Designing a minibinder against a periplasmic heavy metal sensor

The target is a periplasmic heavy metal sensor from Acidipila sp. EB88, possibly a single domain of it: MSPDRELEHLTKALNLSSDQQAQIKPILQDRQTQMMQIHEDTSTARPDKMAKMKSLDEASNSKLEAVLTADQKPKYEKMIADRKARMQEMRESHQNGGDAQPQ

The starting design is a 78-residue minibinder: SFDEIFDKVVDEFFKAKSAEEFKKFLEELADKALEAGKLEEFIEALFEQEEYFGSVDEEKIDALFEVLREAIKRFRSQ

Predicted complex (target, then binder):
Amino acid sequence: MSPDRELEHLTKALNLSSDQQAQIKPILQDRQTQMMQIHEDTSTARPDKMAKMKSLDEASNSKLEAVLTADQKPKYEKMIADRKARMQEMRESHQNGGDAQPQ
Amino acid sequence: SFDEIFDKVVDEFFKAKSAEEFKKFLEELADKALEAGKLEEFIEALFEQEEYFGSVDEEKIDALFEVLREAIKRFRSQ
């Protein structure tokens, strides 16, 4: 996982200014650090790690959106939604076996 | 088991230096899962990965989607 590559992707997708890039970079770096800490914590059971990862993602996205303009924010939200839609479409295709209803 | 597969994928997500390395790992894990009769568990573990990784590392997530699509094809061929 590379915060620099993720920042590059976001810059192209959202047309981020230099000031926005400087504010977003530490948000992405901090998220990666915390994700690694959660993953490496042997004292936390896996369901609790999943909850912590979800909370971290939500908190990090809120910080990132606070840096975005009113025009950029819905674009970012659509990027997230489109990725979730791709996963959901693939899951439905797998469960339906090509449009057959489950029995 | 699902838990073993899930944990291996998470560990490699952080350790892999590139999406290509991550993809090769996932492909090998899929082959092992197929041989062990656990391909459905592999598929379900990868579906759960989106929630775990959230909004990060588009290149590795694209690699995951590629492996997942192929695994679903192989499962349908059974």

The site is mostly helical and rich in methionine and arginine. The binder's first helix lies along the target's Met35, Met36, His39 and Arg46. Its third and fourth helices meet the target's Arg83, Arg86, Met87, Met90, Arg91 and His94, while the end of the third and the loop after it reach the target's Met50, Met53 and Asp57.

Every structure and outcome here is a computed view of the interface, and none comes from a laboratory measurement. Each trial edits the reference, meaning the best design so far, and is compared with it.

1. What does F47V/I61D do to the starting design? Predicted binding is essentially unchanged, and the edits are dropped. In the binder's third helix, Phe47 covers the target's Met87, Met90, Arg91 and His94, whereas the smaller valine reaches only Met87 and Arg91. In the fourth helix, position 61 trades contact with the target's Arg83 for a salt bridge to Arg86. A loss and a gain may be cancelling.

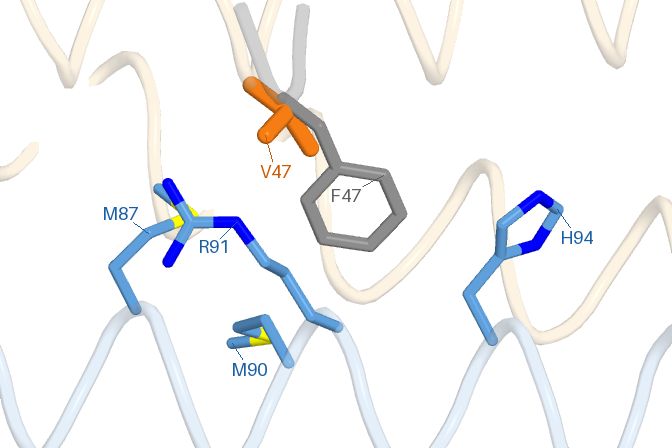
F47V beside the target's Met87, Met90, Arg91 and His94, with the old side chain gray, the new one orange and target residues blue. Each close-up shows one of several predicted models, with close polar atoms joined by dashes; the text follows the consensus of the predictions, so the two can differ.

2. What about V56S, in the loop between those helices? Predicted affinity rises, and this design becomes the reference. Serine gives up valine's contact with the target's Arg31 but still touches Met35 and keeps the backbone hydrogen bond to Arg83. No new contact explains the gain; a small polar residue may simply suit a loop among charged neighbours.

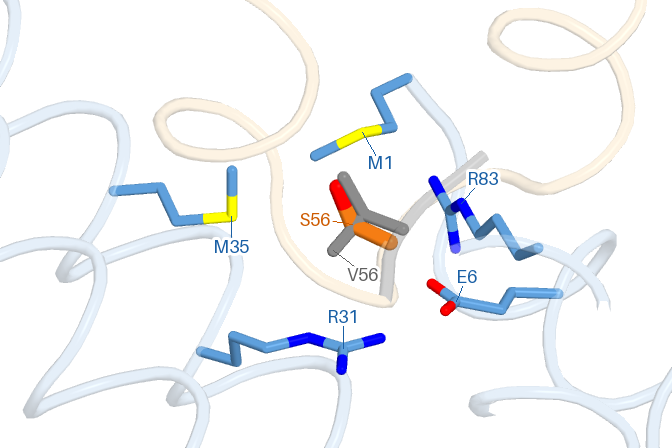
V56S with the target's Arg31, Met35 and Arg83.

3. How does D57F/E58P fare? The modelled interaction stays about as strong, so the reference stands. At binder position 57, phenylalanine loses a backbone hydrogen bond to the target's Glu6 and finds Gln32 and Met35. Proline, at the start of the fourth helix, touches the target's Glu6 and His9 but cannot make Glu58's salt bridge to Arg83. Added nonpolar contact may just offset the lost polar bonds.

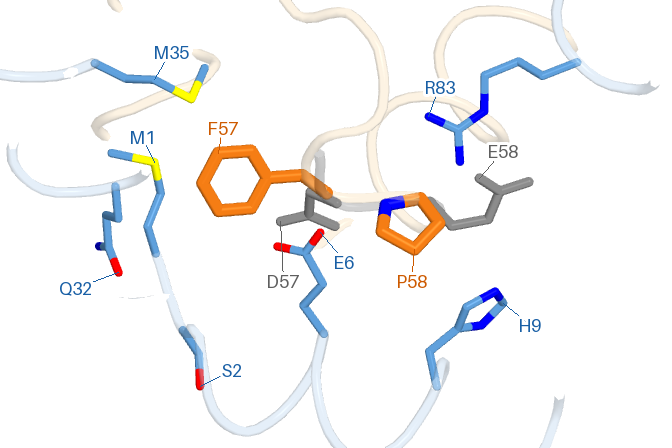
D57F/E58P with the target's Met1, Glu6, His9, Gln32, Met35 and Arg83.

4. And the pairing G54L/D57F? Predicted affinity holds level, and neither edit is kept. Leucine in the binder's loop adds contact with the target's Lys54 and Asp57, while Phe57 now turns toward the target's His9, Met79 and Ile80. The binder's Ser55 loses a backbone hydrogen bond to the target's Arg83, so the extra bulk seems to rearrange the loop without net benefit.

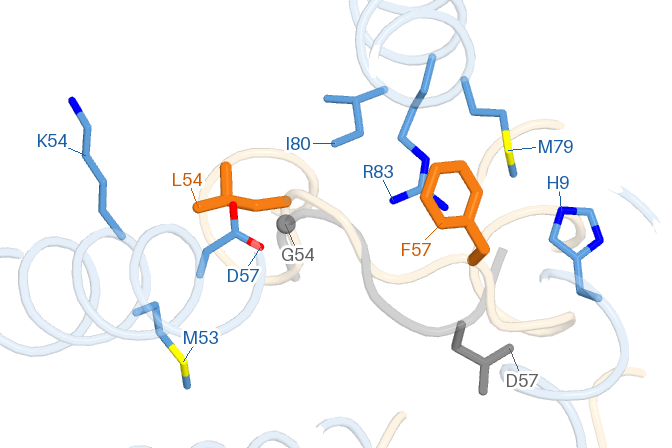
G54L/D57F with the target's His9, Lys54, Asp57, Met79 and Ile80.

5. Does F14M/E50D change anything? Predicted binding is much the same, and the reference remains. In the binder's first helix, methionine keeps phenylalanine's contacts with the target's Met35 and His39 but lets go of Met36. In the third, Asp50 stays against the target's Met87 and adds a salt bridge to Arg83. In this pairing, at least, position 14 needs no ring.

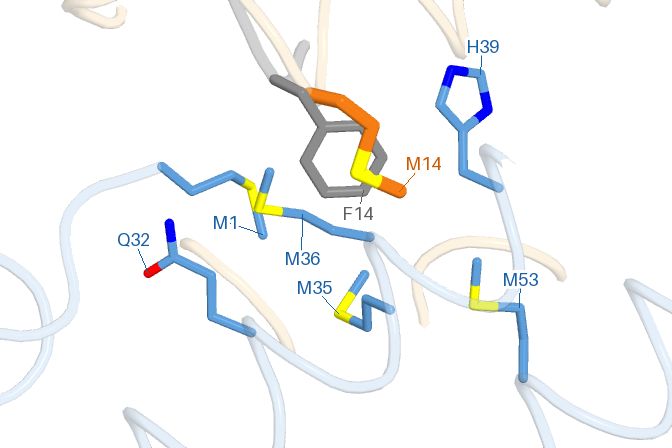
F14M with the target's Met35, Met36 and His39.

6. What comes of I43H/Y52L, both in the third helix? Predicted affinity falls sharply, and the pair is discarded. The binder's His43 adds a hydrogen bond to the target's His94, while Leu52 retains the target's Met50 and Met53 but loses Lys49. The binder's Ser55 also loses backbone hydrogen bonds to the target's Asp57 and Arg83. Placing polar histidine where isoleucine sat may be costly, but the two edits cannot be separated.

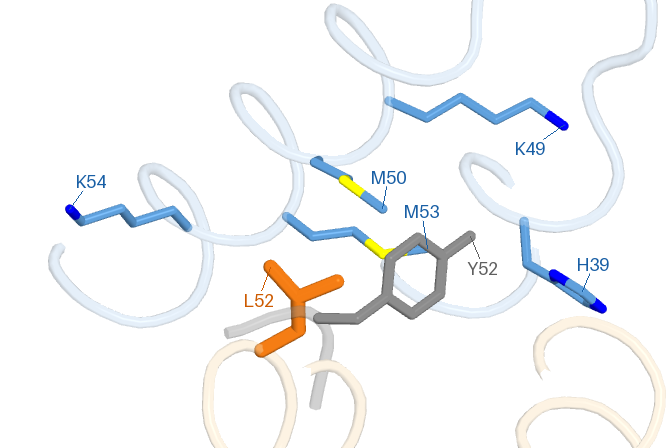
Y52L with the target's Lys49, Met50 and Met53.

7. Does the charge reversal K17E matter? Predicted binding is unchanged, and the edit is set aside. This position lies in the loop after the binder's first helix, where neither lysine nor glutamate has lasting contact with the target. The charge probably has little to act on.

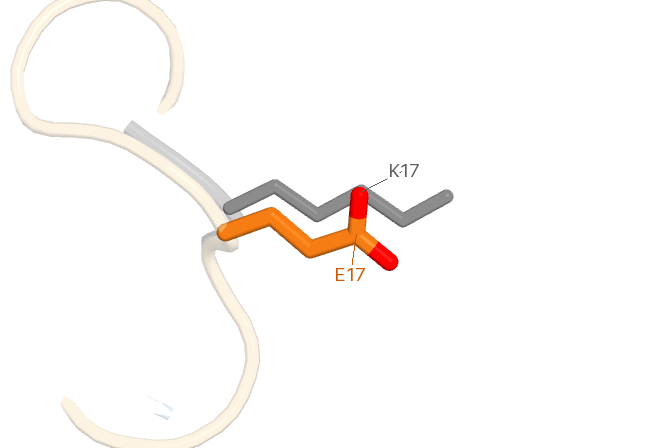
K17E, with no target residue near enough to be drawn.

8. Where does F47Y/D57T lead? This design is expected to be a weaker binder and is not kept. The binder's Tyr47 covers the same target residues as phenylalanine, but a hydrogen bond to the backbone of Met90 replaces one with Arg91. The binder's Thr57 keeps aspartate's contacts with the target's Met1 and Glu6. Such similar contacts leave the decline largely unexplained.

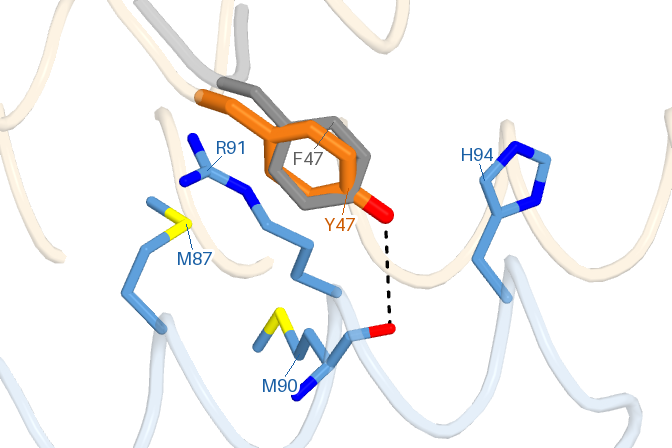
F47Y with the target's Met87, Met90, Arg91 and His94.

9. What happens with E50I alone? Predicted affinity stays about where it was, as does the reference. Isoleucine rests against the target's Met87, just as glutamate does. Nearby, the binder's Glu44 gains a salt bridge to the target's Arg91 while Phe47 loses its backbone hydrogen bond to that residue, apparently an even exchange.

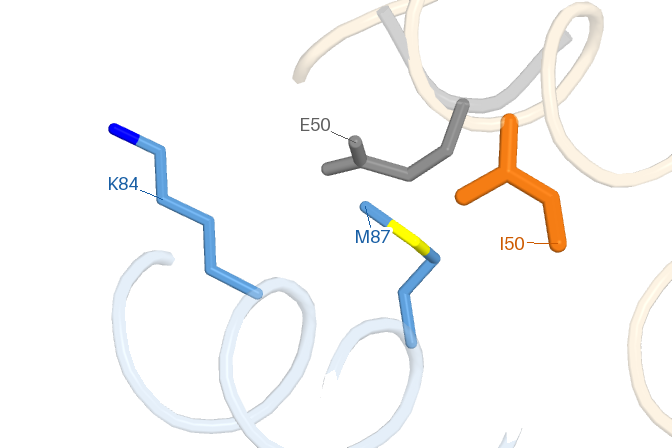
E50I with the target's Lys84 and Met87.

10. How does F14V compare? The modelled interaction gets weaker, and the edit is dropped. Valine still meets the target's Met35 and Met36 and gains a backbone hydrogen bond to Gln32, but it loses His39. Phenylalanine and methionine both reach that histidine, which suggests valine is too short for the position.

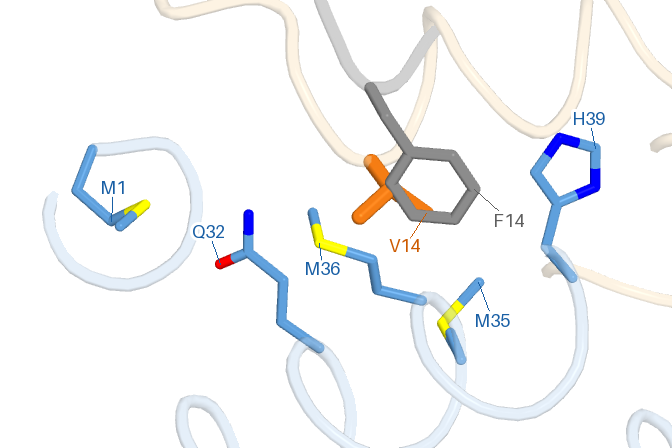
F14V with the target's Gln32, Met35, Met36 and His39.

11. What do two tryptophans, F6W/S56W, bring? Predicted binding is reduced, so the reference stands. In the binder's first helix, Trp6 extends beyond the target's Arg46 to Met50 and Met53. Trp56 touches the target's Arg31 and hydrogen-bonds to its Asp57, but the backbone hydrogen bonds from binder positions 55 and 56 to the target's Arg83 vanish. The bulk may displace the loop, although either edit could be responsible.

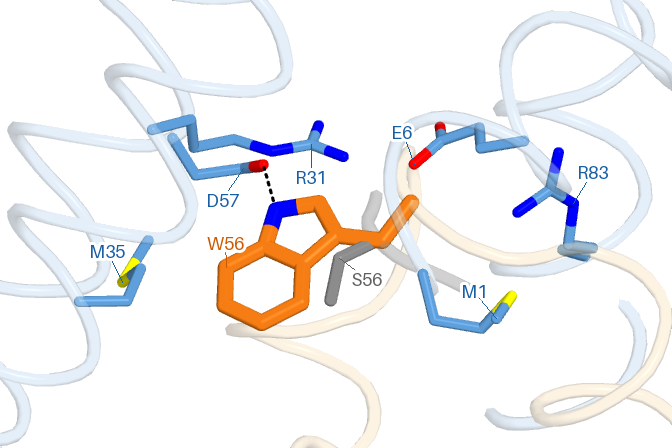
S56W with the target's Arg31, Met35, Asp57 and Arg83.

12. What is the effect of F14L/Y52I? The modelled interaction gets stronger, and both edits enter the reference. The binder's Leu14 keeps the target's Met35, Met36 and His39 and adds a backbone hydrogen bond to Gln32. Ile52 stays on the target's Met50 and Met53, exchanging Lys49 for Lys54, and the binder's Phe6 shifts from the target's Arg46 to Met50. These aliphatic side chains plausibly fit well among flexible methionines, but the credit belongs to the pair.

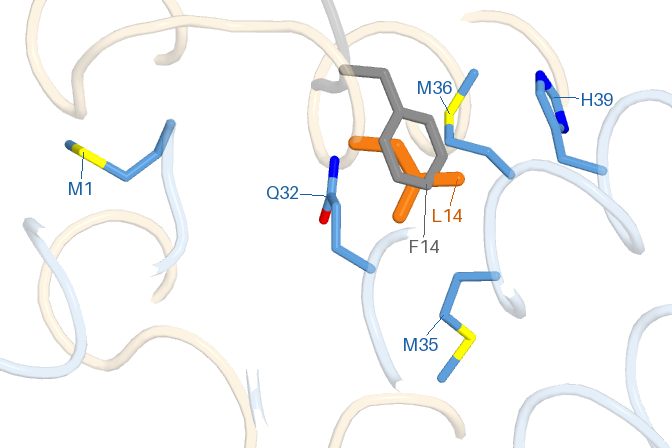
F14L with the target's Gln32, Met35, Met36 and His39.

13. What if K17E/E50I are made together on this reference? Predicted binding is improved, and both are carried forward. The binder's Glu17 only grazes the target's Met1 and Arg5. Ile50 replaces glutamate's salt bridge to the target's Arg83 with nonpolar contact and keeps Met87, while the binder's Ser56 gains a backbone hydrogen bond to the target's Asp57. Each edit alone was neutral earlier, so the gain may depend on their combination or on the changes at 14 and 52.

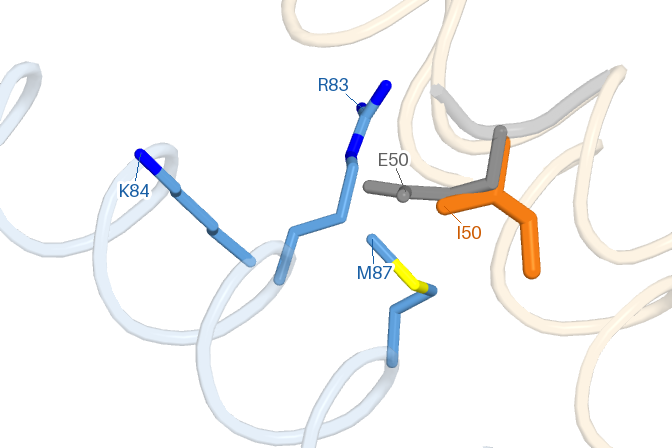
E50I with the target's Arg83, Lys84 and Met87.

14. What follows from F47S? Predicted affinity falls, and phenylalanine stays. Serine touches only the target's Met87, leaving Met90, Arg91 and His94, and new salt bridges elsewhere do not compensate. Since valine was tolerated alongside another edit, the likely problem is a side chain both very small and polar on a methionine-rich patch.

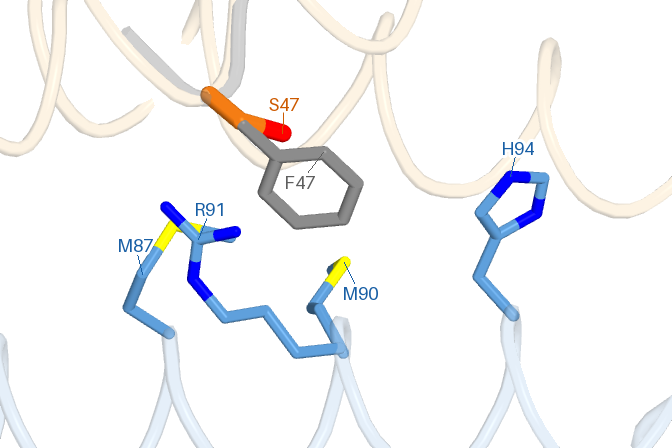
F47S with the target's Met87, Met90, Arg91 and His94.

15. How does the first helix take D11S/L14Y? This design is expected to be a much weaker binder and is discarded. The binder's Ser11 still hydrogen-bonds to the target's His39 but no longer lies against it. Tyr14 touches the target's Gln32, Met35 and Met36, yet loses His39 and the backbone hydrogen bond to Gln32. Both edits loosen the hold on His39, a plausible cause that echoes valine at 14.

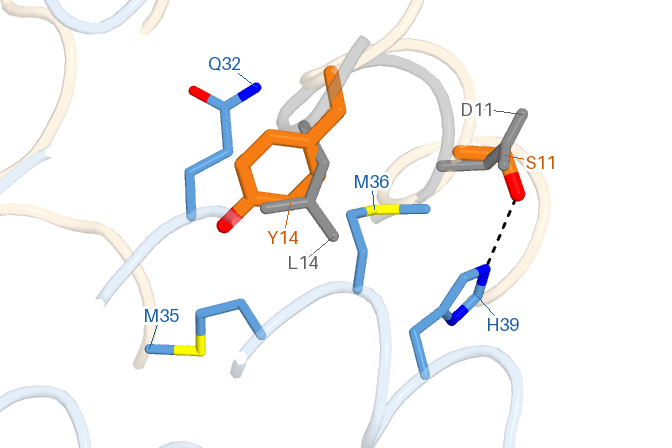
D11S/L14Y with the target's Gln32, Met35, Met36 and His39.

16. What about D57F/F75Y? The pair is expected to hurt, so it is not adopted. The binder's Phe57 gives up a hydrogen bond to the target's Ser2, removes a negative charge near Glu6, and spreads over His9, Leu10, Tyr76, Met79, Ile80 and Arg83. Tyr75, in the binder's fourth helix, keeps the contact with the target's His94. The ring at 57 may crowd its neighbours, as the binder's Phe53 loses the target's Met53 and Ser55 loses Ile80.

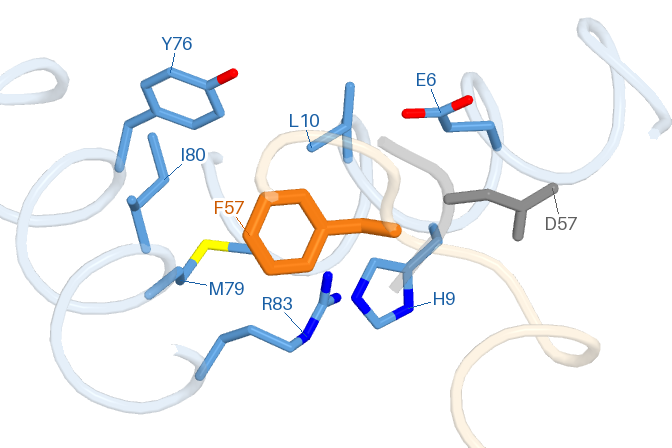
D57F with the target's Glu6, His9, Leu10, Tyr76, Met79, Ile80 and Arg83.

17. Does D57F/R76K behave differently? Predicted binding is again reduced, and the reference holds. The binder's Lys76 preserves arginine's hydrogen bond to the target's Ser93 and touches Gly97. Phe57 settles in much the same place, and the binder's Phe53 and Ser55 lose the same contacts. That repetition points toward D57F on this reference, though it is never tested alone and was tolerated in earlier pairings.

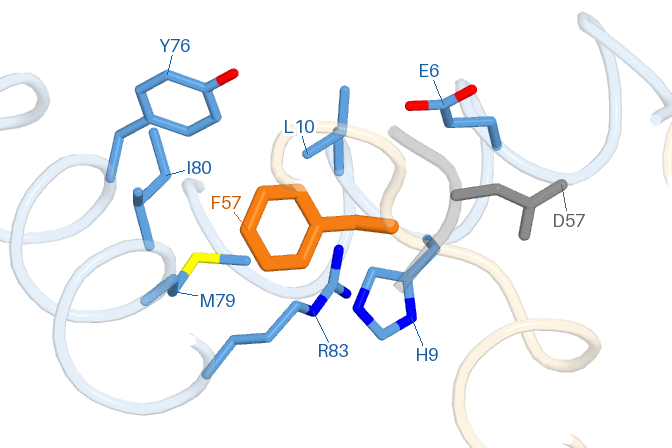
D57F with the target's Glu6, Leu10, Tyr76, Met79, Ile80 and Arg83.

18. What does the conservative edit E59D do? The modelled interaction weakens, and glutamate is retained. Near the start of the binder's fourth helix, aspartate stays against the target's His9 and adds a hydrogen bond to it. However, the binder's Phe53 and Gly54 lose backbone hydrogen bonds to the target's Arg83 and Asp57, respectively. The shorter side chain may pull the loop out of position.

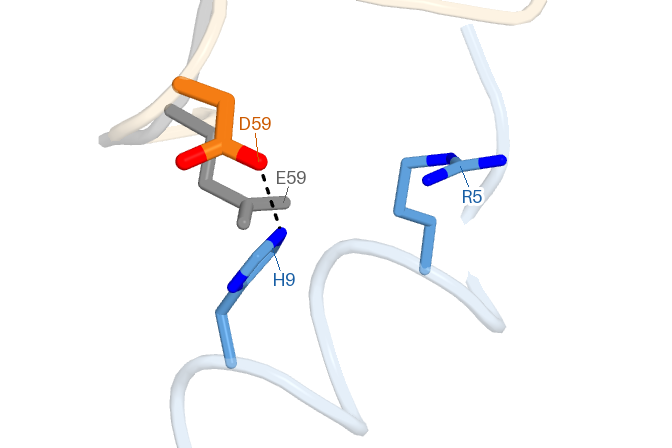
E59D with the target's Arg5 and His9.

The best design comes from trial 13 and carries F14L/K17E/E50I/Y52I/V56S. Its interface is confidently modelled, and its predicted binding is far better than that of the start: SFDEIFDKVVDEFLKAESAEEFKKFLEELADKALEAGKLEEFIEALFEQIEIFGSSDEEKIDALFEVLREAIKRFRSQ

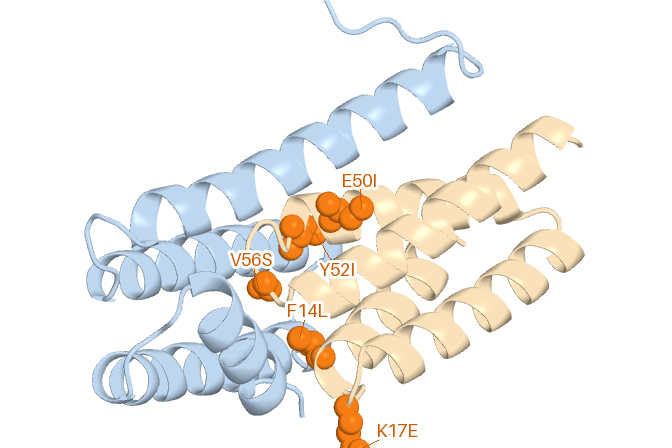
The whole final complex, with the target pale blue, the binder pale orange and the side chains that differ from the start as orange spheres.

So what does this target want? The predictions favor nonpolar side chains on its methionine patches. Binder position 14 does well with a leucine that spans the target's Met35, Met36 and His39, supported by Asp11. Phe47 covers the target's Met87 through His94, alongside the binder's Ile43, Phe65 and Ile72. Isoleucines at 50 and 52, each gained as part of a pair, meet the target's Met87 and its Met50 and Met53, respectively.

In the binder's loop, the predictions favor small residues, especially Ser56, with Gly54 and Ser55 completing the hydrogen bonding to the target's Asp57 and Arg83. Around the edge, the binder's Asp3, Asp7, Glu44, Glu58 and Asp62 pair with target arginines.

The predictions argue against valine at 14, serine at 47 and aspartate at 59. On the less certain evidence of paired edits, they also discourage tyrosine at 14 or 47, histidine at 43, and large rings at 56 or 57. An added contact is worth little in these models if it unsettles the loop or the hold on the target's His39.